Biochemist: The target is a heavy-metal-associated domain-containing protein from Rhizobacter sp.: MITFKVRDMFSSRSAGTIVKSVKALDSGARVRVNMETHSVEIEPSWARPDALREAIGKAGFTPGLAKVSPPKPPFASDVDLSLP

The starting nanobody, numbered sequentially rather than by an antibody scheme, is: QVQLVESGGGLVQAGGSLRLSCVVSGSISSDDLMGWYRQAPGKQRELVAAIGGAGYANYVDSVKGRFTISKDNAKKTVYLQMNSLKPEDTADYFCNLVDVRVEGDEVWGQGTQVTVSS

Backbone model:
């Protein structure tokens, strides 16, 4: 999972623009936005972190560097329901 | 090393305009995000508008269409033009600069008070 801090993402419209740009680069990507932390979490299908960062920049935003998170531990059930 | 000096706050009647200025003592680069925050009494500081190194501006919904952030690279100055001011815009306004590549590396101005009377 690749995460970017996007401090200038202030609204659902801004988030939608970012998601659209990421999906245009990598249509198989899954994208989640956390507006409280100003974070964009991406599960790419093929795109590399630098290309994803560039896509967010071209959408009109100033993202931080990519943070690669290790996989979460396997769930016995859906106990970690993507907490906000 | 980098310092921010704000000016332009004051008292204005509702419907009026003010322009805030933030002079930067250092360089502004493509990795710098500059912004204006505000803090009303008893509330958390909130980001109002931001401008990136490439010149793209982003706004919170409550000020979109009324406020304009801009920069003048020759003067090393970031502006916030505030039009159609409302009493709810009353707050301390702070300039901020952050290098988005470096977590926790940000600079704040001292703030300038904006008071909008009805």
């Amino acid at each position: 999972m690749i995460t970017f801090k996007v401090r200038d993402m202030f609204s659902s419209r801004s988030a939608g623009t970012i998601v659209k740009s990421v999906k245009a680069l990598d249509s198989g990507a899954r994208v989640r936005v956390n507006m409280e932390t100003h974070s964009v979490e991406i599960e790419p299908s093929w795109a590399r972190p630098d290309a994803l960062r560039e896509a967010i920049g071209k959408a009109g935003f100033t993202p931080g560097l990519a943070k690669v998170s290790p996989p979460k531990p396997p769930f016995a059930s859906d106990v970690d329901l993507s907490l906000p | 090393q980098v310092q921010l000096v704000e000016s332009g706050g004051g008292l204005v009647q509702a419907g009026g305009s003010l322009r805030l200025s933030c002079v930067v003592s250092g360089s502004i680069s493509s990795d710098d995000l500059m912004g204006w925050y505000r803090q009303a009494p008893g509330k958390q500081r909130e980001l109002v508008a931001a401008i990136g190194g490439a010149g793209y501006a982003n706004y919170v919904d409550s000020v979109k269409g009324r406020f304009t952030i801009s920069k003048d690279n020759a003067k090393k100055t970031v502006y916030l033009q505030m039009n159609s001011l409302k009493p709810e815009d009353t707050a301390d306004y702070f300039c901020n600069l952050v290098d988005v590549r470096v977590e926790g590396d940000e600079v704040w101005g001292q703030g300038t008070q904006v008071t909008v009377s009805s």

How does it sit?

Structural biologist: All structures and outcomes here are computed, with nothing measured in an assay. The binder's CDR1 meets target Arg7 and Asp8, while CDR2 and the framework gather around target Phe10. CDR3 reaches target Arg7, the loop from Thr62 to Leu65, and Lys67.

Biochemist: Take N58V. Binder Asn58 in CDR2 hydrogen-bonds to target Asp8 and the Gly60 backbone, and lies against Phe10 and Phe61. Would the complex be more or less stable?

Structural biologist: Much less stable, by prediction, with no reliable pose. Valine's side chain cannot hydrogen-bond, which probably explains the loss.

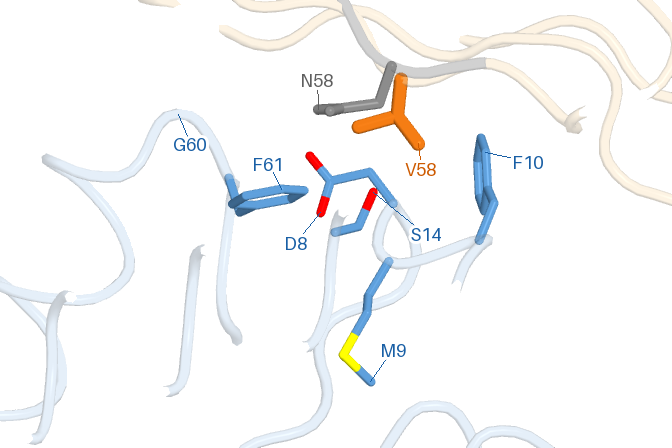
N58V overlaid on the earlier pose near target Asp8, Phe10 and Gly60, with the old side chain gray, the new one orange and target residues blue. The close-ups each come from a single predicted structure, whose polar contacts are dashed; a bond that most other predictions lack is treated as absent in the text.

Biochemist: In CDR3, Glu103 forms a salt bridge with target Lys67, and Gly104 grazes target Arg7. How does E103Y+G104S fare?

Structural biologist: About equally, as modelled, so it is not kept. The tyrosine rests on target Lys5 and Arg7, and the serine finds no steady partner. The bridge may be dispensable, or the new packing may compensate.

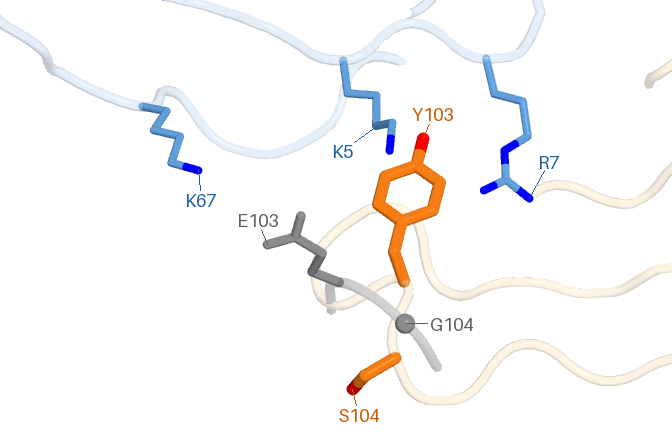
E103Y+G104S with target Lys5, Arg7 and Lys67.

Biochemist: What would you expect from Y56D+V98L? Binder Tyr56 sits against target Gly60, and Val98 against target Arg7.

Structural biologist: Expect roughly unchanged binding, so the start stays. Both replacements keep those partners, suggesting that the ring at 56 is not essential.

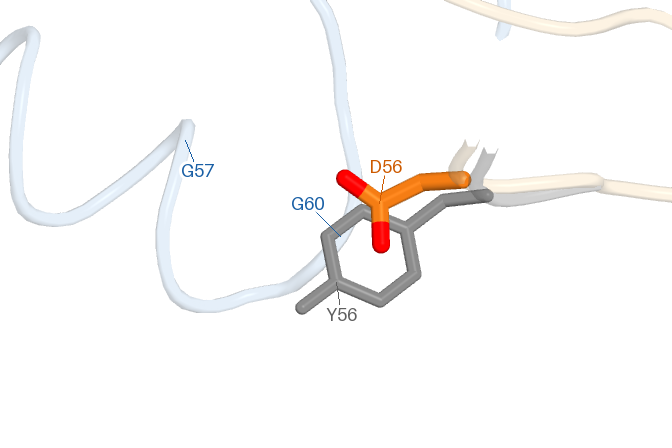
Y56D with target Gly57 and Gly60.

Biochemist: Binder Asp31 brushes target Arg53, and Arg101 leans on target Leu65. What happens to stability with D31I+R101Q?

Structural biologist: It is predicted to fall, and the pose is uncertain. Removing an acid near an arginine could hurt, but either change may be responsible.

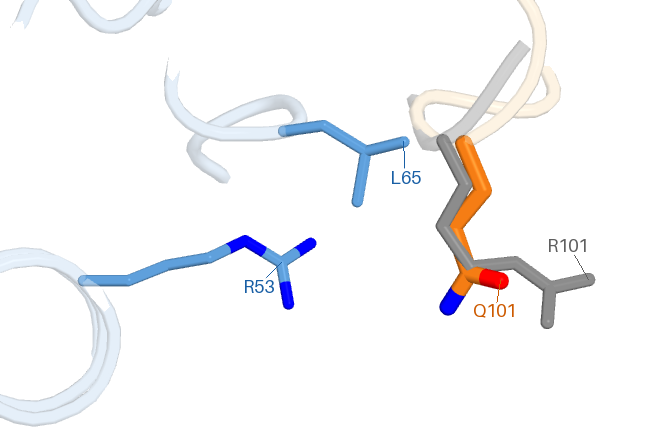
R101Q with target Arg53 and Leu65.

Biochemist: How does Y56R+R101Y compare, replacing the binder's contacts with target Gly60 and Leu65?

Structural biologist: It fares far worse in the prediction. Without a dependable pose, I cannot divide the blame.

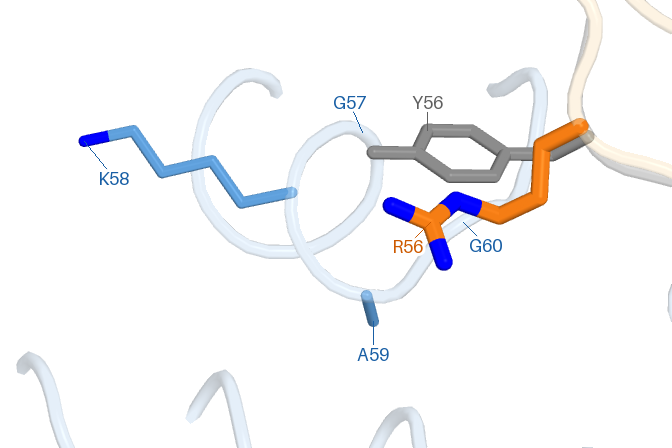
Y56R with target Gly57, Lys58, Ala59 and Gly60.

Biochemist: And N58S, at the asparagine linking target Asp8 and Gly60?

Structural biologist: Expect much weaker binding, with no settled pose. Serine is polar but probably too short to span both partners. Together with valine, it suggests that the amide's reach and bonding both matter.

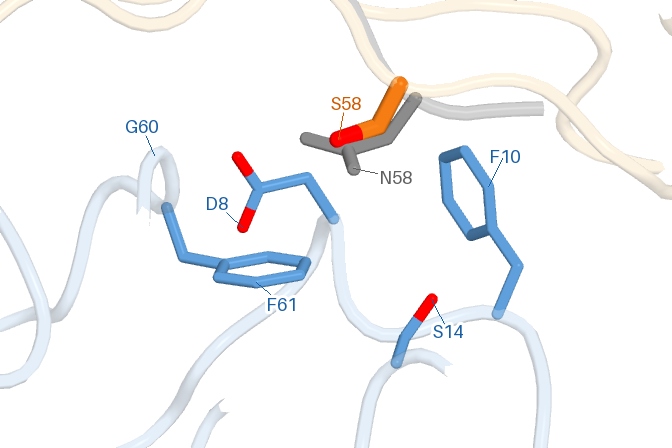
N58S with target Asp8, Phe10, Gly60 and Phe61.

Biochemist: Binder Gly52 just skims target Thr62. Is the complex more or less stable with G52P?

Structural biologist: Far less stable, as computed, and the placement is unreliable. CDR2 may need glycine's small size or backbone freedom here.

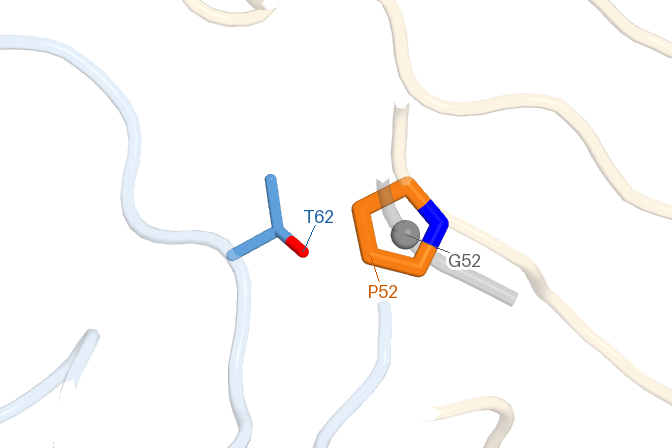
G52P with target Thr62.

Biochemist: Binder Leu33 covers target Arg7 and Asp8, and Val100 lies along target Thr62, Pro63 and Gly64. How does L33S+V100T do?

Structural biologist: Far worse, by prediction, with no convincing pose. Both changes put hydroxyls into nonpolar packing positions, a plausible cost, though neither is isolated.

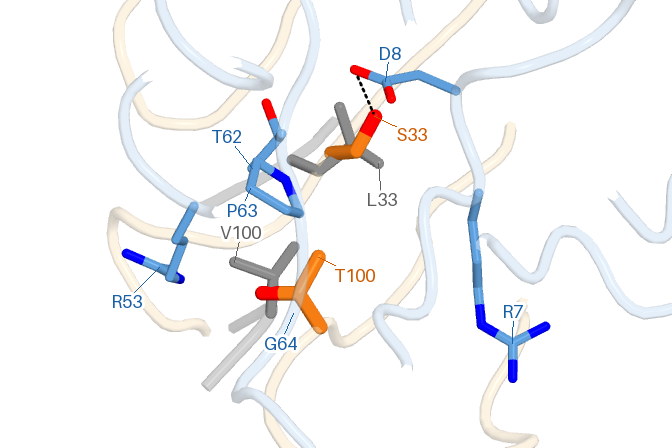
L33S+V100T with target Arg7, Asp8 and Thr62 to Gly64.

Biochemist: Binder Asp32 has no steady contact with the target. What would you expect from D32Y?

Structural biologist: Expect stronger binding, probably, and this becomes the running best. The tyrosine only grazes target Thr62, so contacts don't explain the gain.

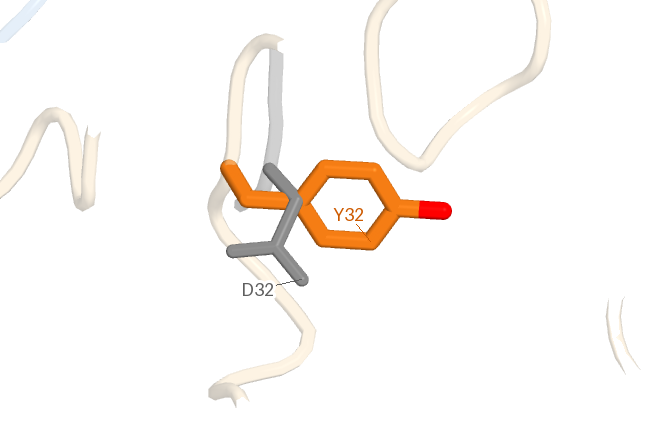
D32Y, with no target residue close enough to be drawn.

Biochemist: What does V98D do to stability, given that binder Val98 rests on target Arg7?

Structural biologist: The modelled complex is more stable, and the change is kept. Aspartate forms a salt bridge with that arginine, likely supplying the charge pairing that valine and leucine cannot.

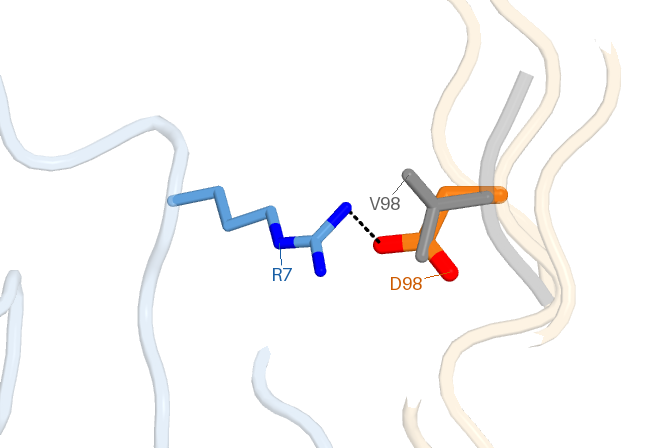
V98D with target Arg7.

Biochemist: Binder Ala50 now lightly touches target Asp8 and Phe10, and Glu103 still pairs with target Lys67. How does A50G+E103T fare against the running best?

Structural biologist: Worse, in the prediction. Neither new residue holds a steady contact. Other candidates tolerate losing Glu103, so I suspect the missing methyl at 50, without proof.

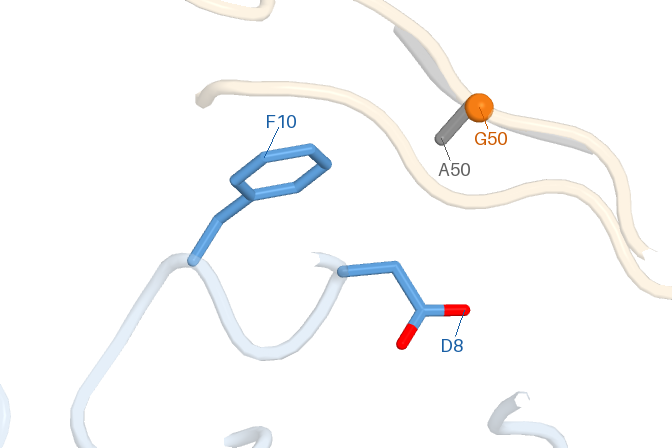
A50G with target Asp8 and Phe10.

Biochemist: What about R101H+E106Q? Binder Arg101 meets target Leu65, and Glu106 has a salt bridge to target Arg7.

Structural biologist: Expect stronger binding, and both changes carry forward. Yet each new residue only brushes its partner, and binder Val100 loses target Thr62 and Pro63. The contacts don't account for this result.

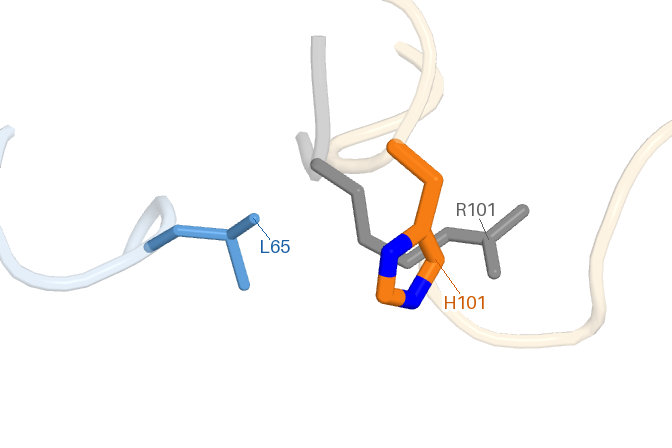
R101H with target Leu65.

Biochemist: Binder Leu33 now touches target Arg7, Asp8 and Thr62, with Tyr56 still on target Gly60. More or less stable with L33T+Y56R?

Structural biologist: Much less stable, as predicted, with no trustworthy pose. Lost leucine packing or the added positive charge could be responsible, or both.

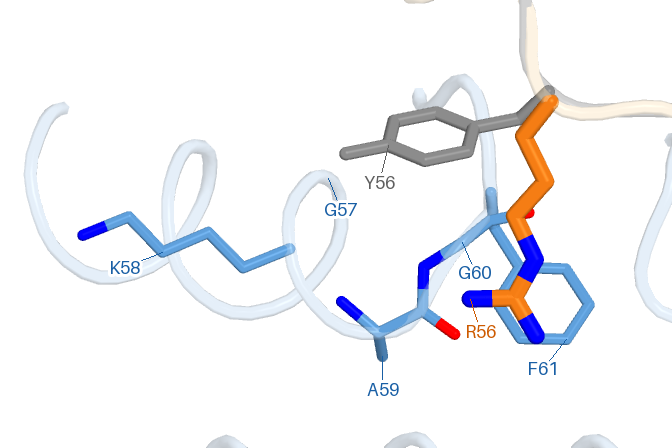
Y56R overlaid on the earlier pose, with target Gly57 to Phe61.

Biochemist: Binder Val100 now rests on target Gly64 and Leu65, and Glu103 hardly reaches target Lys67. How does V100Y+E103Q compare?

Structural biologist: It fares better computationally and becomes the running best. Tyr100 stretches along target Thr62 to Leu65 and hydrogen-bonds to the Thr62 backbone, while Gln103 has no steady contact. The tyrosine is the likelier contributor, though the changes come together.

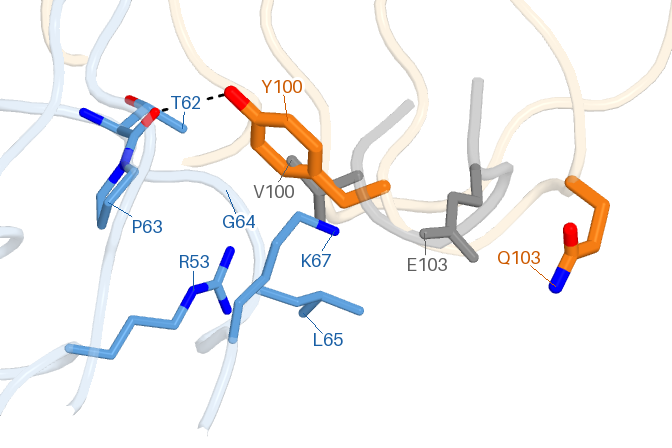
V100Y+E103Q with target Thr62 to Leu65 and Lys67.

Biochemist: Binder Tyr59 skims target Phe10. What would you expect from Y59R?

Structural biologist: Expect about the same binding, so it is not adopted. Arginine makes equally faint contact, suggesting a peripheral position.

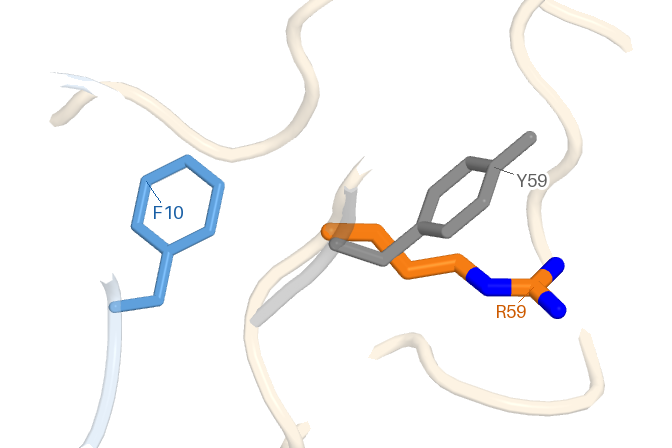
Y59R with target Phe10.

Biochemist: Binder Gly53 grazes target Thr62, and Gln106 now hydrogen-bonds to target Arg7. How stable is the complex with G53P+Q106R?

Structural biologist: Less stable, according to the prediction, although binder His101 gains packing on target Leu65. Arg106 lies against target Arg7, so repulsion is plausible. The proline still grazes Thr62 and may also strain CDR2.

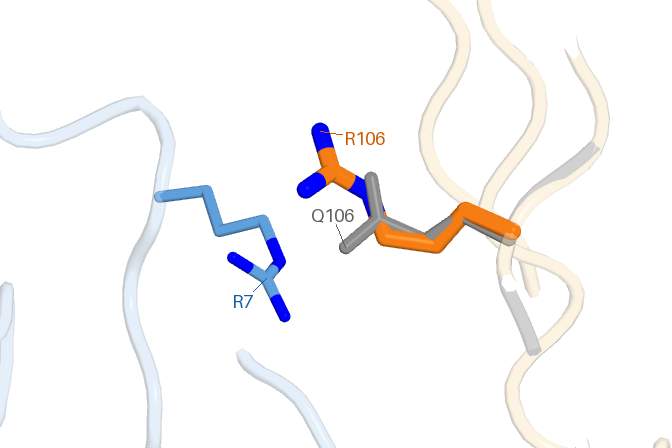
Q106R with target Arg7.

Biochemist: Binder Tyr32 and Gly52 both lightly touch target Thr62. How does Y32H+G52N fare?

Structural biologist: Far worse, as modelled, and no clear pose emerges. That fits a need for glycine at 52, as proline suggests, but the histidine could contribute.

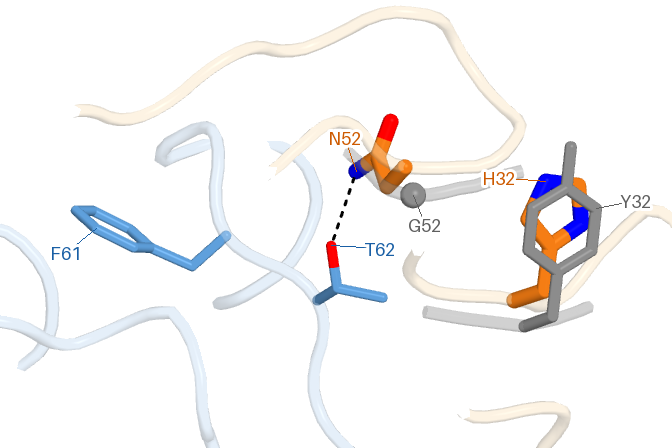
Y32H+G52N with target Phe61 and Thr62.

Biochemist: Binder Asp31 now forms a salt bridge with target Arg53. What would D31W do?

Structural biologist: Expect much weaker binding. Tryptophan contacts target Arg53, Gly64 and Leu65 and hydrogen-bonds to the Pro63 backbone. But the salt bridge goes, and binder Tyr100 loses target Thr62 and Leu65. The bulky ring apparently displaces more valuable interactions.

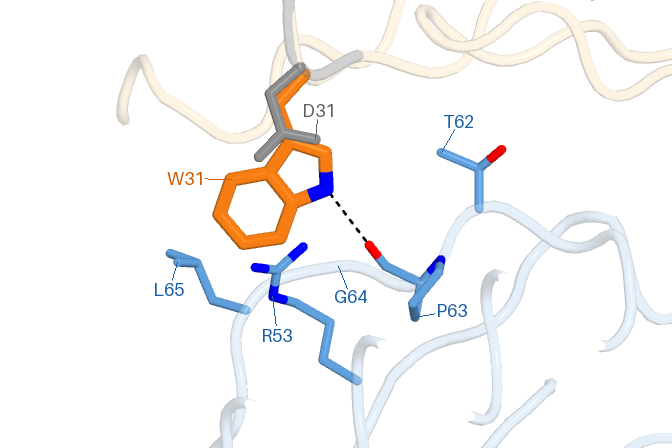
D31W with target Arg53 and Thr62 to Leu65.

Biochemist: Binder Tyr56 sits on target Gly60, and Tyr100 spans target Thr62 to Leu65. More or less stable with Y56R+Y100V?

Structural biologist: Far less stable, by prediction. Arg56 touches target Gly57 and Gly60 and hydrogen-bonds to the Gly57 backbone, but Val100 keeps only target Gly64 and Leu65. Losing tyrosine's reach probably hurts. Every candidate with Arg56 also does badly, though it never appears alone.

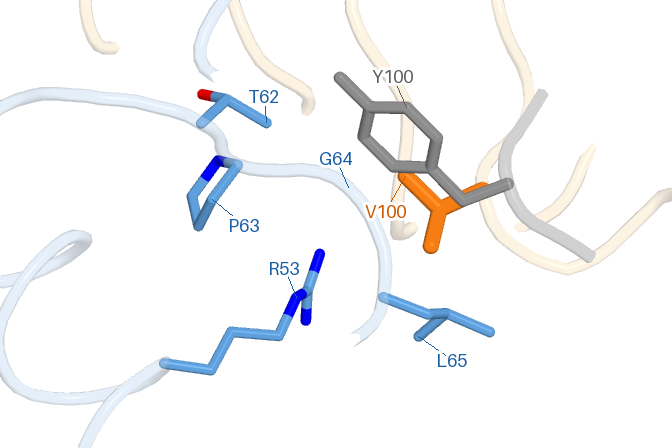
Y100V with target Arg53 and Thr62 to Leu65.

Biochemist: Which design comes out best overall?

Structural biologist: The one carrying D32Y+V98D+V100Y+R101H+E103Q+E106Q. It is predicted to bind far better than the start, with a confidently modelled interface.

Its sequence is: QVQLVESGGGLVQAGGSLRLSCVVSGSISSDYLMGWYRQAPGKQRELVAAIGGAGYANYVDSVKGRFTISKDNAKKTVYLQMNSLKPEDTADYFCNLDDYHVQGDQVWGQGTQVTVSS

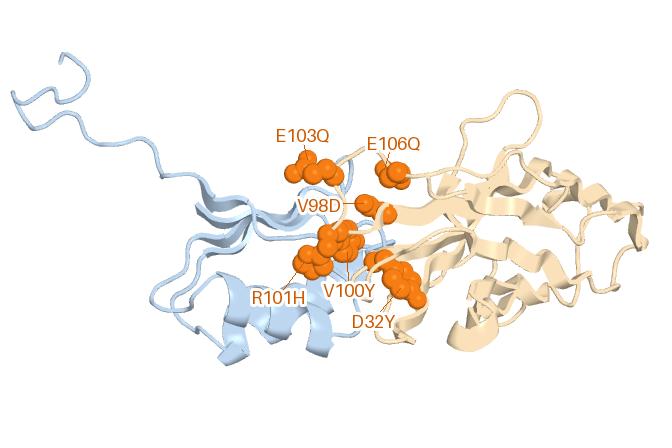
The whole final complex, with the target pale blue, the binder pale orange and side chains that differ from the start as orange spheres.

Biochemist: So what does this target want from a binder?

Structural biologist: The predictions favor acids facing its arginines: binder Asp98 at Arg7, Asp31 at Arg53 and, untested by any change, framework Asp61 at Arg13. They favor asparagine at binder position 58 to link target Asp8 and Gly60, and tyrosine at 100 along the target's Thr62 to Leu65 loop. Binder Leu33 supplies nonpolar packing on target Arg7 and Asp8, as Leu47 and Val60 do on Phe10. Tyrosine at binder position 32 helps for unclear reasons, and glycine at 52 seems worth keeping.

They disfavor valine or serine at binder position 58, proline at 52 and tryptophan at 31. Less certainly, because those changes come in pairs, they disfavor small polar residues at 33, glycine at 50 and arginine at 56 or 106.